# Nanobody mutants against a bacterial DUF5615 domain-containing protein

Target, the DUF5615 domain-containing protein: MKILFDQGTPVPLRLALSGHDVATAAELGWSRLSNGELIAAAETSGFECMITTDQNLKYQQNLTQRKVAIVVLLSASWPRIRAHCETVLAAVESTPAGGYREVPIGQASR

Starting nanobody, numbered sequentially along the chain: DVQLVESGGGLVQPGGSLRLSCAASGFTFSRAPMSWFRQAPGKEREFIGAINTSGDSTYYADSEKGRFTISRDNSKNTLYLQMNSLRPEDTAVYYCAAIEFRGRRRGRFLDYWGQGTLVTVSS

This is the structural model for those sequences.
Amino acid sequence: MKILFDQGTPVPLRLALSGHDVATAAELGWSRLSNGELIAAAETSGFECMITTDQNLKYQQNLTQRKVAIVVLLSASWPRIRAHCETVLAAVESTPAGGYREVPIGQASR
Amino acid sequence: DVQLVESGGGLVQPGGSLRLSCAASGFTFSRAPMSWFRQAPGKEREFIGAINTSGDSTYYADSEKGRFTISRDNSKNTLYLQMNSLRPEDTAVYYCAAIEFRGRRRGRFLDYWGQGTLVTVSS
């Protein structure tokens, strides 16, 4: 699966997604794109999924006709996300084209 | 052995037009989405727009809507940027870029950049 990370998504998460083609907005020169611009560029460039930590995205963007799946992590904290990478991977793999999924991120547990 | 070579830059008057070309080799051009960027002196590289593999879908950054047109000719392995209504603030080095999905390597998208072609819009 071709996956894009926005600027707010922790880069180390890509290691948990090693079975997929991950690129970051920074690697593509897209760091200064707005949310709407980033989604449109991702669709045009053939990305299938975008991972973001911007929980306000659904209030800012019309998502009903997007071609790219959007997975929102409900925490930007790498220690928390790291503890739940299997949940993130499952969400990415189960979200259909044009789908929208919010991924709750619990505490770093023992 | 991937090469992207931009051409067609030069000096142009404000209000004028210019067409840039990007010749591609060393990869399957028709399977790679393409994009244009520019970098003005002292500024960060700025995204202009992108085009899908078949060329039937394009996206343009909001600042460039209506003045620039991206196209491609997959039979000639060439990407184009038509620039109209040029302004002095369009003065920059223009770059093409290719996105290649291979499924094995992260960060490889940036390895497919051209050397750039200079556009100067005199005022």
């Amino acid at each position: 699966m071709k996956i894009l990370f926005d600027q707010g998504t922790p880069v180390p998460l890509r290691l948990a997604l090693s079975g997929h083609d991950v690129a970051t907005a920074a690697e593509l020169g897209w760091s200064r794109l707005s949310n709407g611009e980033l989604i449109a560029a991702a669709e045009t460039s053939g990305f299938e999924c975008m991972i973001t930590t911007d929980q306000n995205l659904k209030y800012q963007q019309n998502l009903t006709q997007r071609k790219v799946a959007i997975v929102v992590l409900l925490s930007a904290s790498w220690p928390r996300i790291r503890a739940h990478c299997e949940t993130v991977l499952a969400a990415v793999e189960s979200t259909p084209a044009g789908g929208y999924r919010e991924v709750p991120i619990g505490q770093a547990s023992r | 052995d991937v090469q992207l070579v931009e051409s067609g830059g030069g000096l142009v008057q404000p209000g004028g037009s210019l067409r840039l070309s990007c010749a591609a080799s060393g990869f399957t051009f028709s399977r790679a989405p393409m994009s244009w960027f520019r970098q003005a002196p002292g500024k960060e590289r700025e995204f202009i727009g992108a085009i899908n593999t078949s060329g039937d879908s394009t996206y343009y950054a909001d600042s460039e809507k209506g003045r620039f047109t991206i196209s491609r000719d997959n039979s000639k392995n060439t990407l184009y940027l038509q620039m109209n209504s040029l302004r002095p603030e369009d003065t920059a080095v223009y770059y093409c870029a290719a996105i290649e999905f291979r499924g094995r390597r992260r960060g490889r998208f940036l390895d497919y950049w051209g050397q750039g072609t200079l556009v100067t819009v005199s005022s």

All structures and binding effects described here were predicted by computation, not measured.

(1) F101H, in CDR3 of the binder, scored below the parent (the best design so far, here the starting one). F101 had rested against target K2, D21 and F47. The mutant could not be placed reliably, so a poorer fit of the smaller, more polar ring was only an inference.

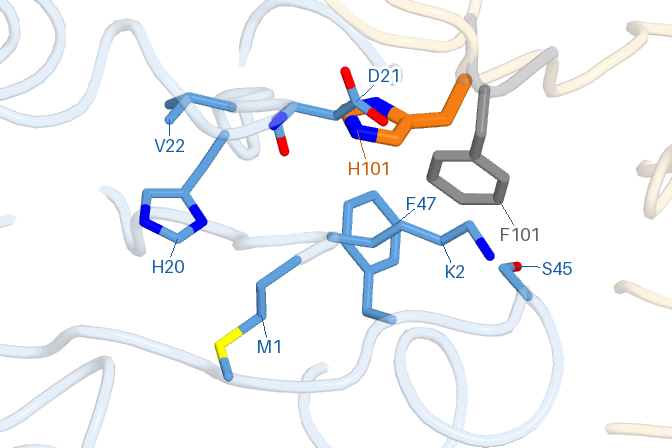
F101H laid onto the parent's pose, with the old side chain in gray, the new one in orange and target residues, including K2, D21 and F47, in blue. Throughout, dashed lines are the polar contacts of just the one model drawn; a bond that most other predictions lack is treated as absent in the text.

(2) G103R, also in CDR3, was computed to be unfavorable. The backbone of G103 had formed a hydrogen bond to D21 on a target strand, and the mutant gave no dependable pose. Glycine's small size or backbone freedom may have been needed for that approach.

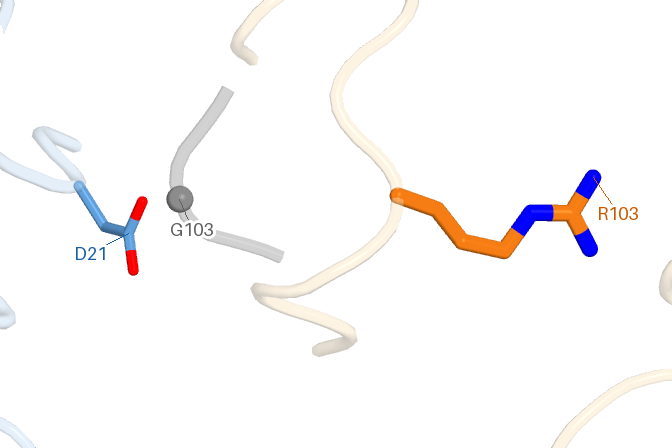
G103R laid onto the parent's pose, beside target D21.

(3) With F101E, computed binding went down. The mutant's position was uncertain, but glutamate would have removed the aromatic surface facing target F47 and brought a negative charge near target D21. Any attraction to target K2 apparently did not compensate.

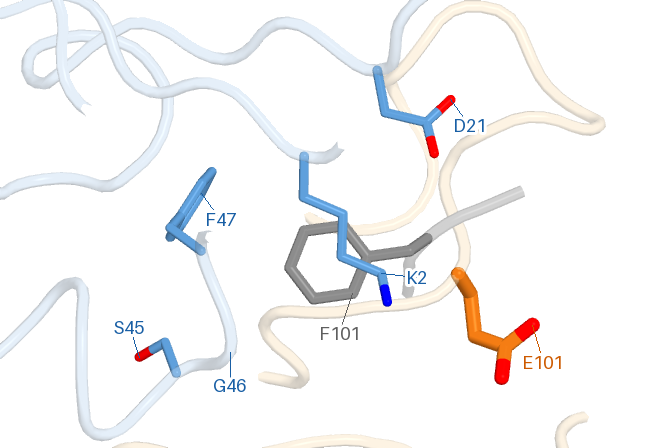
F101E laid onto the parent's pose, near target K2, D21 and F47.

(4) G103Y scored below the parent. No reliable pose showed what became of the hydrogen bond to target D21. Since tyrosine and arginine both fared poorly, added bulk or lost flexibility seemed a likelier cause than charge.

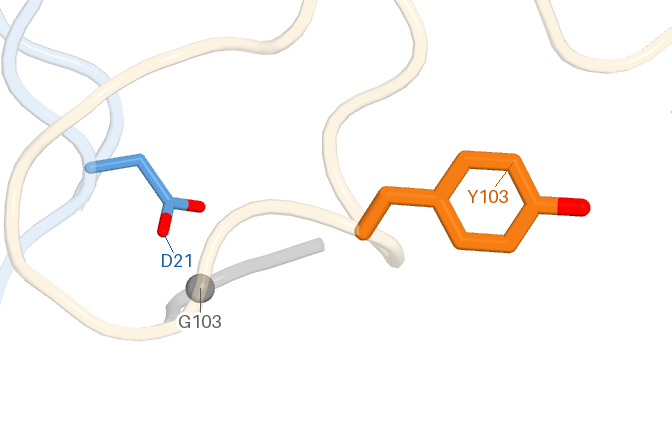
G103Y laid onto the parent's pose, beside target D21.

(5) D111V, in CDR3, scored far above the parent and was carried forward. The aspartate had made no consistent contact, whereas valine grazed E27 and L28 on a target helix. So light a contact hardly explained the size of the gain. Removing a negative charge near the acidic E27 and nonpolar L28 plausibly mattered more.

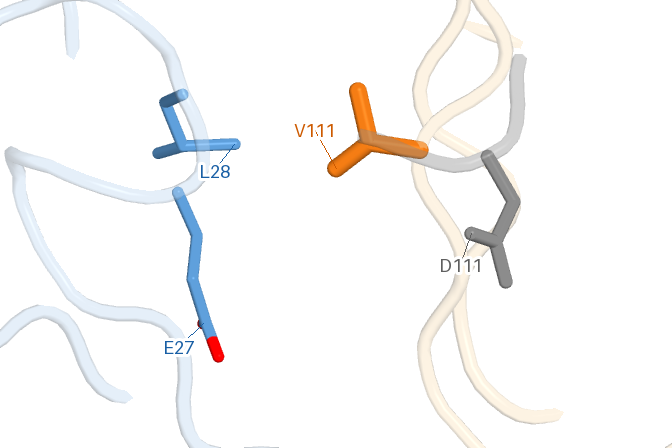
D111V near target E27 and L28, with the earlier binder laid onto the mutant's pose.

(6) F101W left computed binding about the same and was not kept. In this parent, phenylalanine lay against target K2 and F47; tryptophan retained both and also reached D21. Set beside histidine and glutamate, this suggested a preference for a large, mostly nonpolar ring.

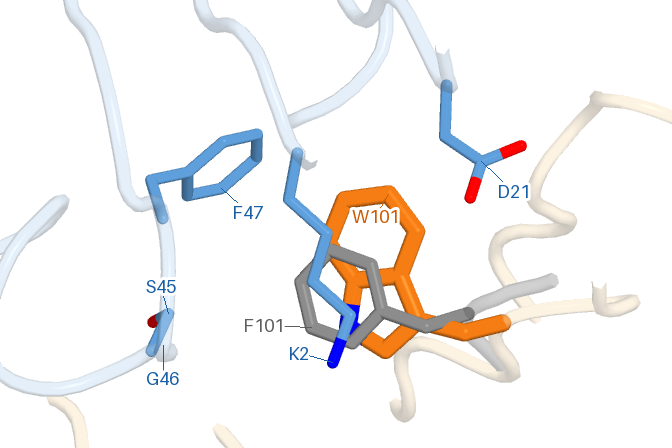
F101W with target K2, D21 and F47.

(7) Y59L, in CDR2, scored level with the parent and was not adopted. Tyrosine had stretched along a target helix over E37, A40, A41 and T44. Leucine covered only the two alanines, while binder I99 gained contact with target W30. The aromatic ring therefore appeared dispensable.

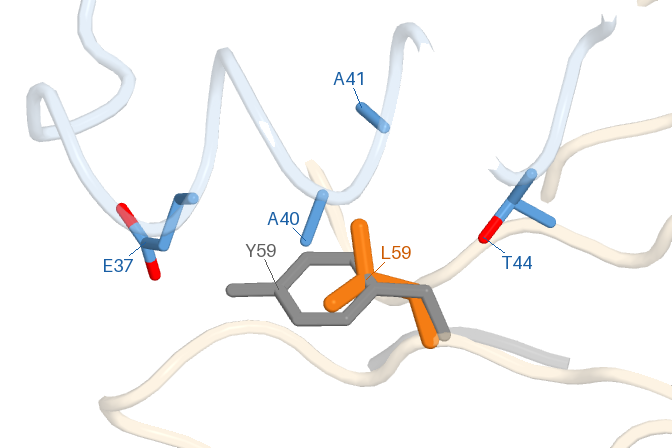
Y59L with target E37, A40, A41 and T44.

(8) The CDR2 replacement N52S was computed to be neutral, and the parent stood. Asparagine and serine, both small and polar, only brushed target T44, so there was probably little interaction to lose.

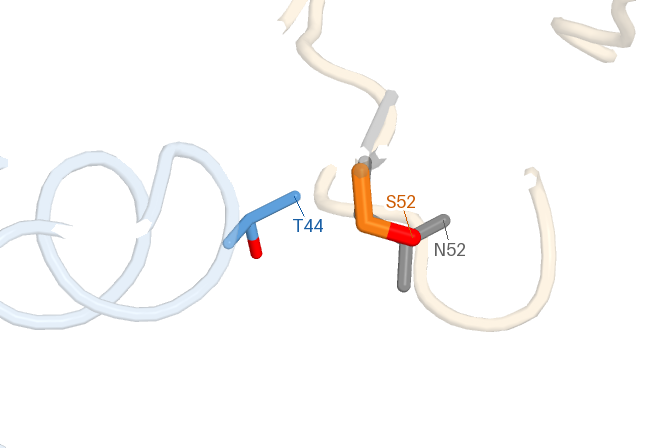
N52S beside target T44.

(9) T58R, in CDR2, made no appreciable difference to computed binding and was set aside. Threonine had marginal contact with target T44, as did arginine, whose extra length and positive charge found no new partner.

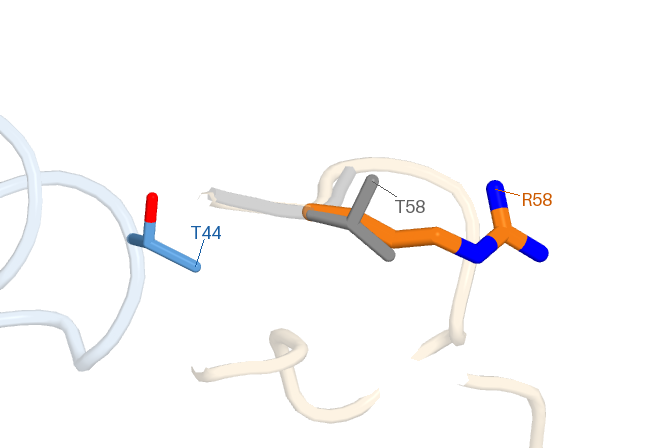
T58R beside target T44.

(10) N52Y scored far below the parent. Where asparagine had only skimmed target T44, tyrosine pressed against T44, S45 and G46. The added contact did not itself explain the loss. Because serine was tolerated, the large ring may have crowded the end of this target helix and disturbed the fit of CDR2.

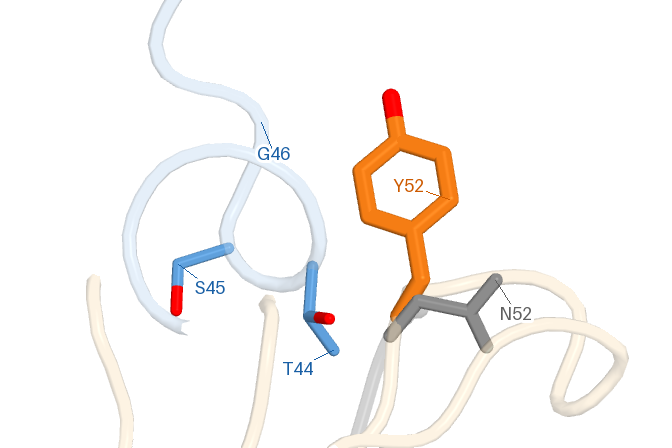
N52Y with target T44, S45 and G46.

(11) With R104G, in CDR3, computed binding went up, and this mutant became the parent. Arginine had no lasting contact with the target, whereas the glycine backbone formed a hydrogen bond to target D21. A second glycine next to binder G103 may have let the loop turn its backbone toward that carboxylate.

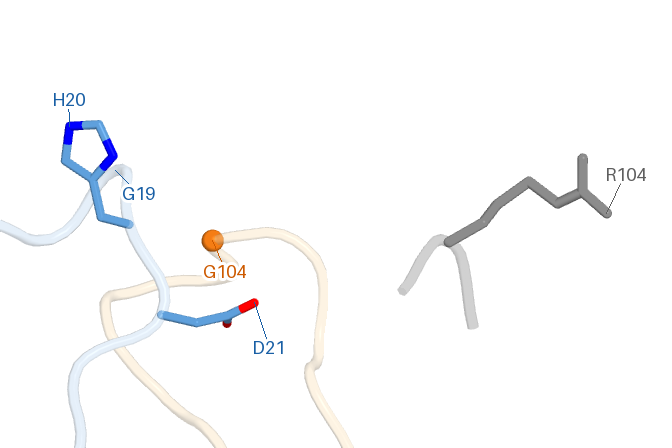
R104G near target G19, H20 and D21, with the earlier binder laid onto the mutant's pose.

(12) R105K, at the next CDR3 position, scored about the same as the parent and was not retained. Arginine and lysine each made only glancing contact with target S18. The replacement preserved the positive charge at what seemed to be the rim of the interface.

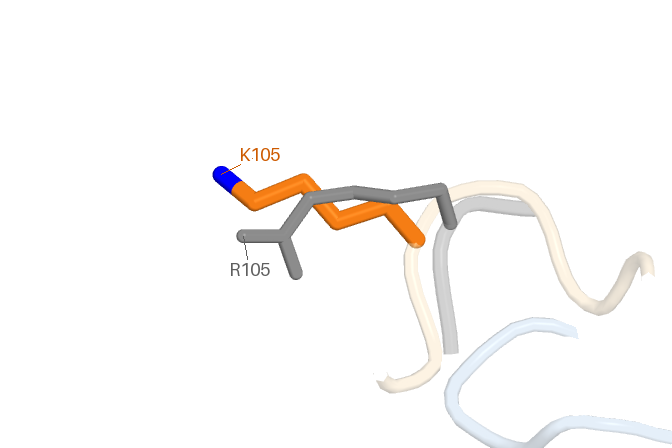
R105K, with no target residue near enough to be drawn.

(13) N52S, now on the parent carrying R104G/D111V, was computed to be neutral and was not kept. Here asparagine sat against target T44, and serine loosened that contact. Binder W113 meanwhile gained contact with target L28, although it was unclear whether one change offset the other.

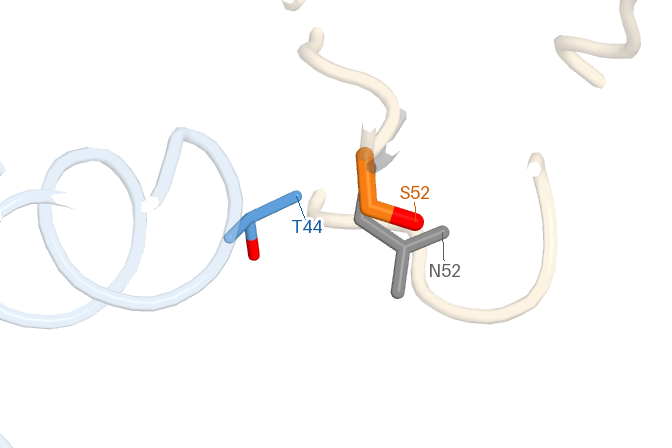
N52S next to target T44.

(14) Y59M was computed to be favorable and was carried forward. Methionine kept the tyrosine's contacts with target E37, A40, A41 and T44, whereas leucine had reached only the alanines. Its flexible, unbranched chain may have followed the helix surface better than either. The contacts alone did not account for the gain, particularly as binder R102 and G104 lost their backbone hydrogen bonds to target D21.

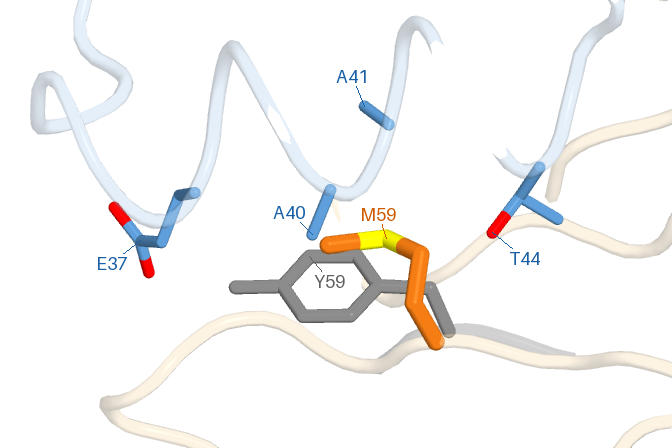
Y59M with target E37, A40, A41 and T44.

(15) On the M59 parent, N52S left computed binding essentially unchanged, and asparagine stayed. Serine again weakened the contact with target T44. Elsewhere, the backbones of binder R102 and G104 regained their hydrogen bonds to target D21, while binder R108 came close to target R14, a potentially repulsive pairing.

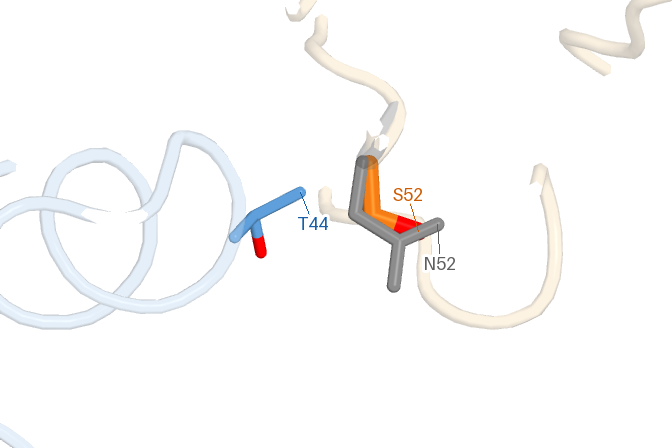
N52S shown with target T44.

(16) V111I scored on a par with the parent and was not adopted. Valine had lightly touched target E27 and L28, and the larger isoleucine settled against L28. The hydrogen bonds from binder R102 and G104 to target D21 also returned. That these contacts brought no clear gain fitted the idea that removing aspartate was the main benefit at this position.

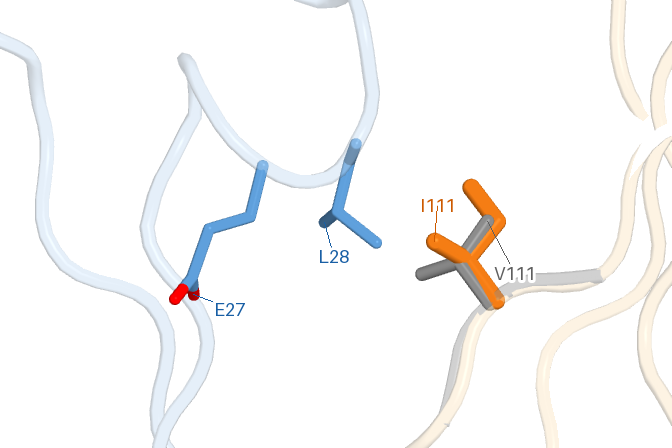
V111I with target E27 and L28.

(17) R102H, in CDR3, was computed to be neutral, leaving the parent in place. Arginine had only grazed target D21, while histidine bonded to it through the backbone. Arginine had made the same kind of hydrogen bond in other mutants, so the bond did not appear to require histidine.

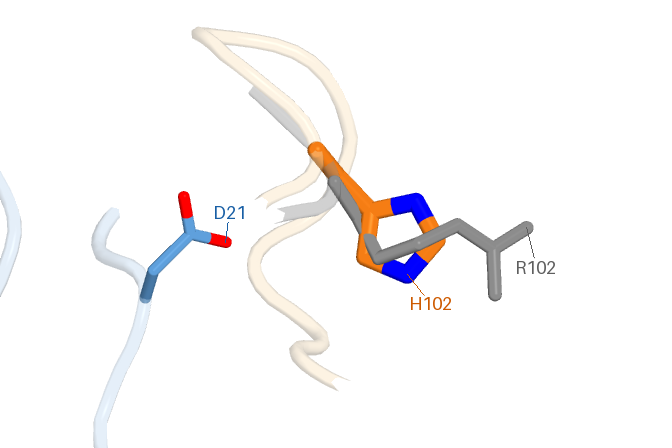
R102H beside target D21.

(18) With F101W on the current parent, computed binding held steady, and phenylalanine was retained. Both rings lay against target K2, D21 and F47, although the mutant lost the backbone hydrogen bond from binder G103 to D21. The larger ring again seemed to be accommodated without advantage.

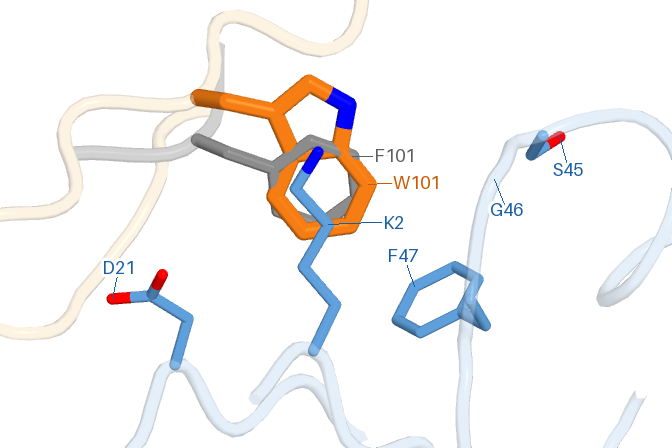
F101W near target K2, D21 and F47.

The best design overall carried Y59M/R104G/D111V. It scored far above the starting nanobody, and its interface was predicted with confidence.

Final sequence: DVQLVESGGGLVQPGGSLRLSCAASGFTFSRAPMSWFRQAPGKEREFIGAINTSGDSTMYADSEKGRFTISRDNSKNTLYLQMNSLRPEDTAVYYCAAIEFRGGRRGRFLVYWGQGTLVTVSS

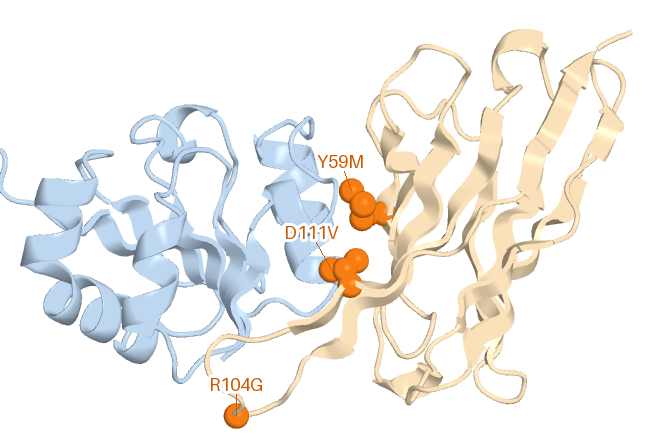
The whole final complex, with the target in pale blue, the binder in pale orange and the replacements Y59M/R104G/D111V as orange spheres.

The predictions favored a binder that covered the target's nonpolar surface with both loops and framework. In CDR3, F101 met target K2, D21 and F47, I99 met L28 and W30, and F109 met V22, A23, E27 and L28. Binder F37 and F47 flanked target W30, while binder P33, N52 and M59 followed the target from E37 to S45. Polar contacts included a salt bridge from binder E44 to target R32, and backbone hydrogen bonds joining binder D62 to target E37, binder G103 to target D21, and binder G107 to target S18 and H20. Most of these positions were not varied, so their importance was inferred from the modelled structure.

Among the binder positions that were varied, the predictions favored valine or isoleucine at 111, phenylalanine or tryptophan at 101, glycine at 103 and 104, methionine at 59, and a small polar residue at 52. They weighed against aspartate at 111, histidine or glutamate at 101, bulky side chains at 103, and tyrosine at 52. Additional contact alone was a poor guide to better computed binding.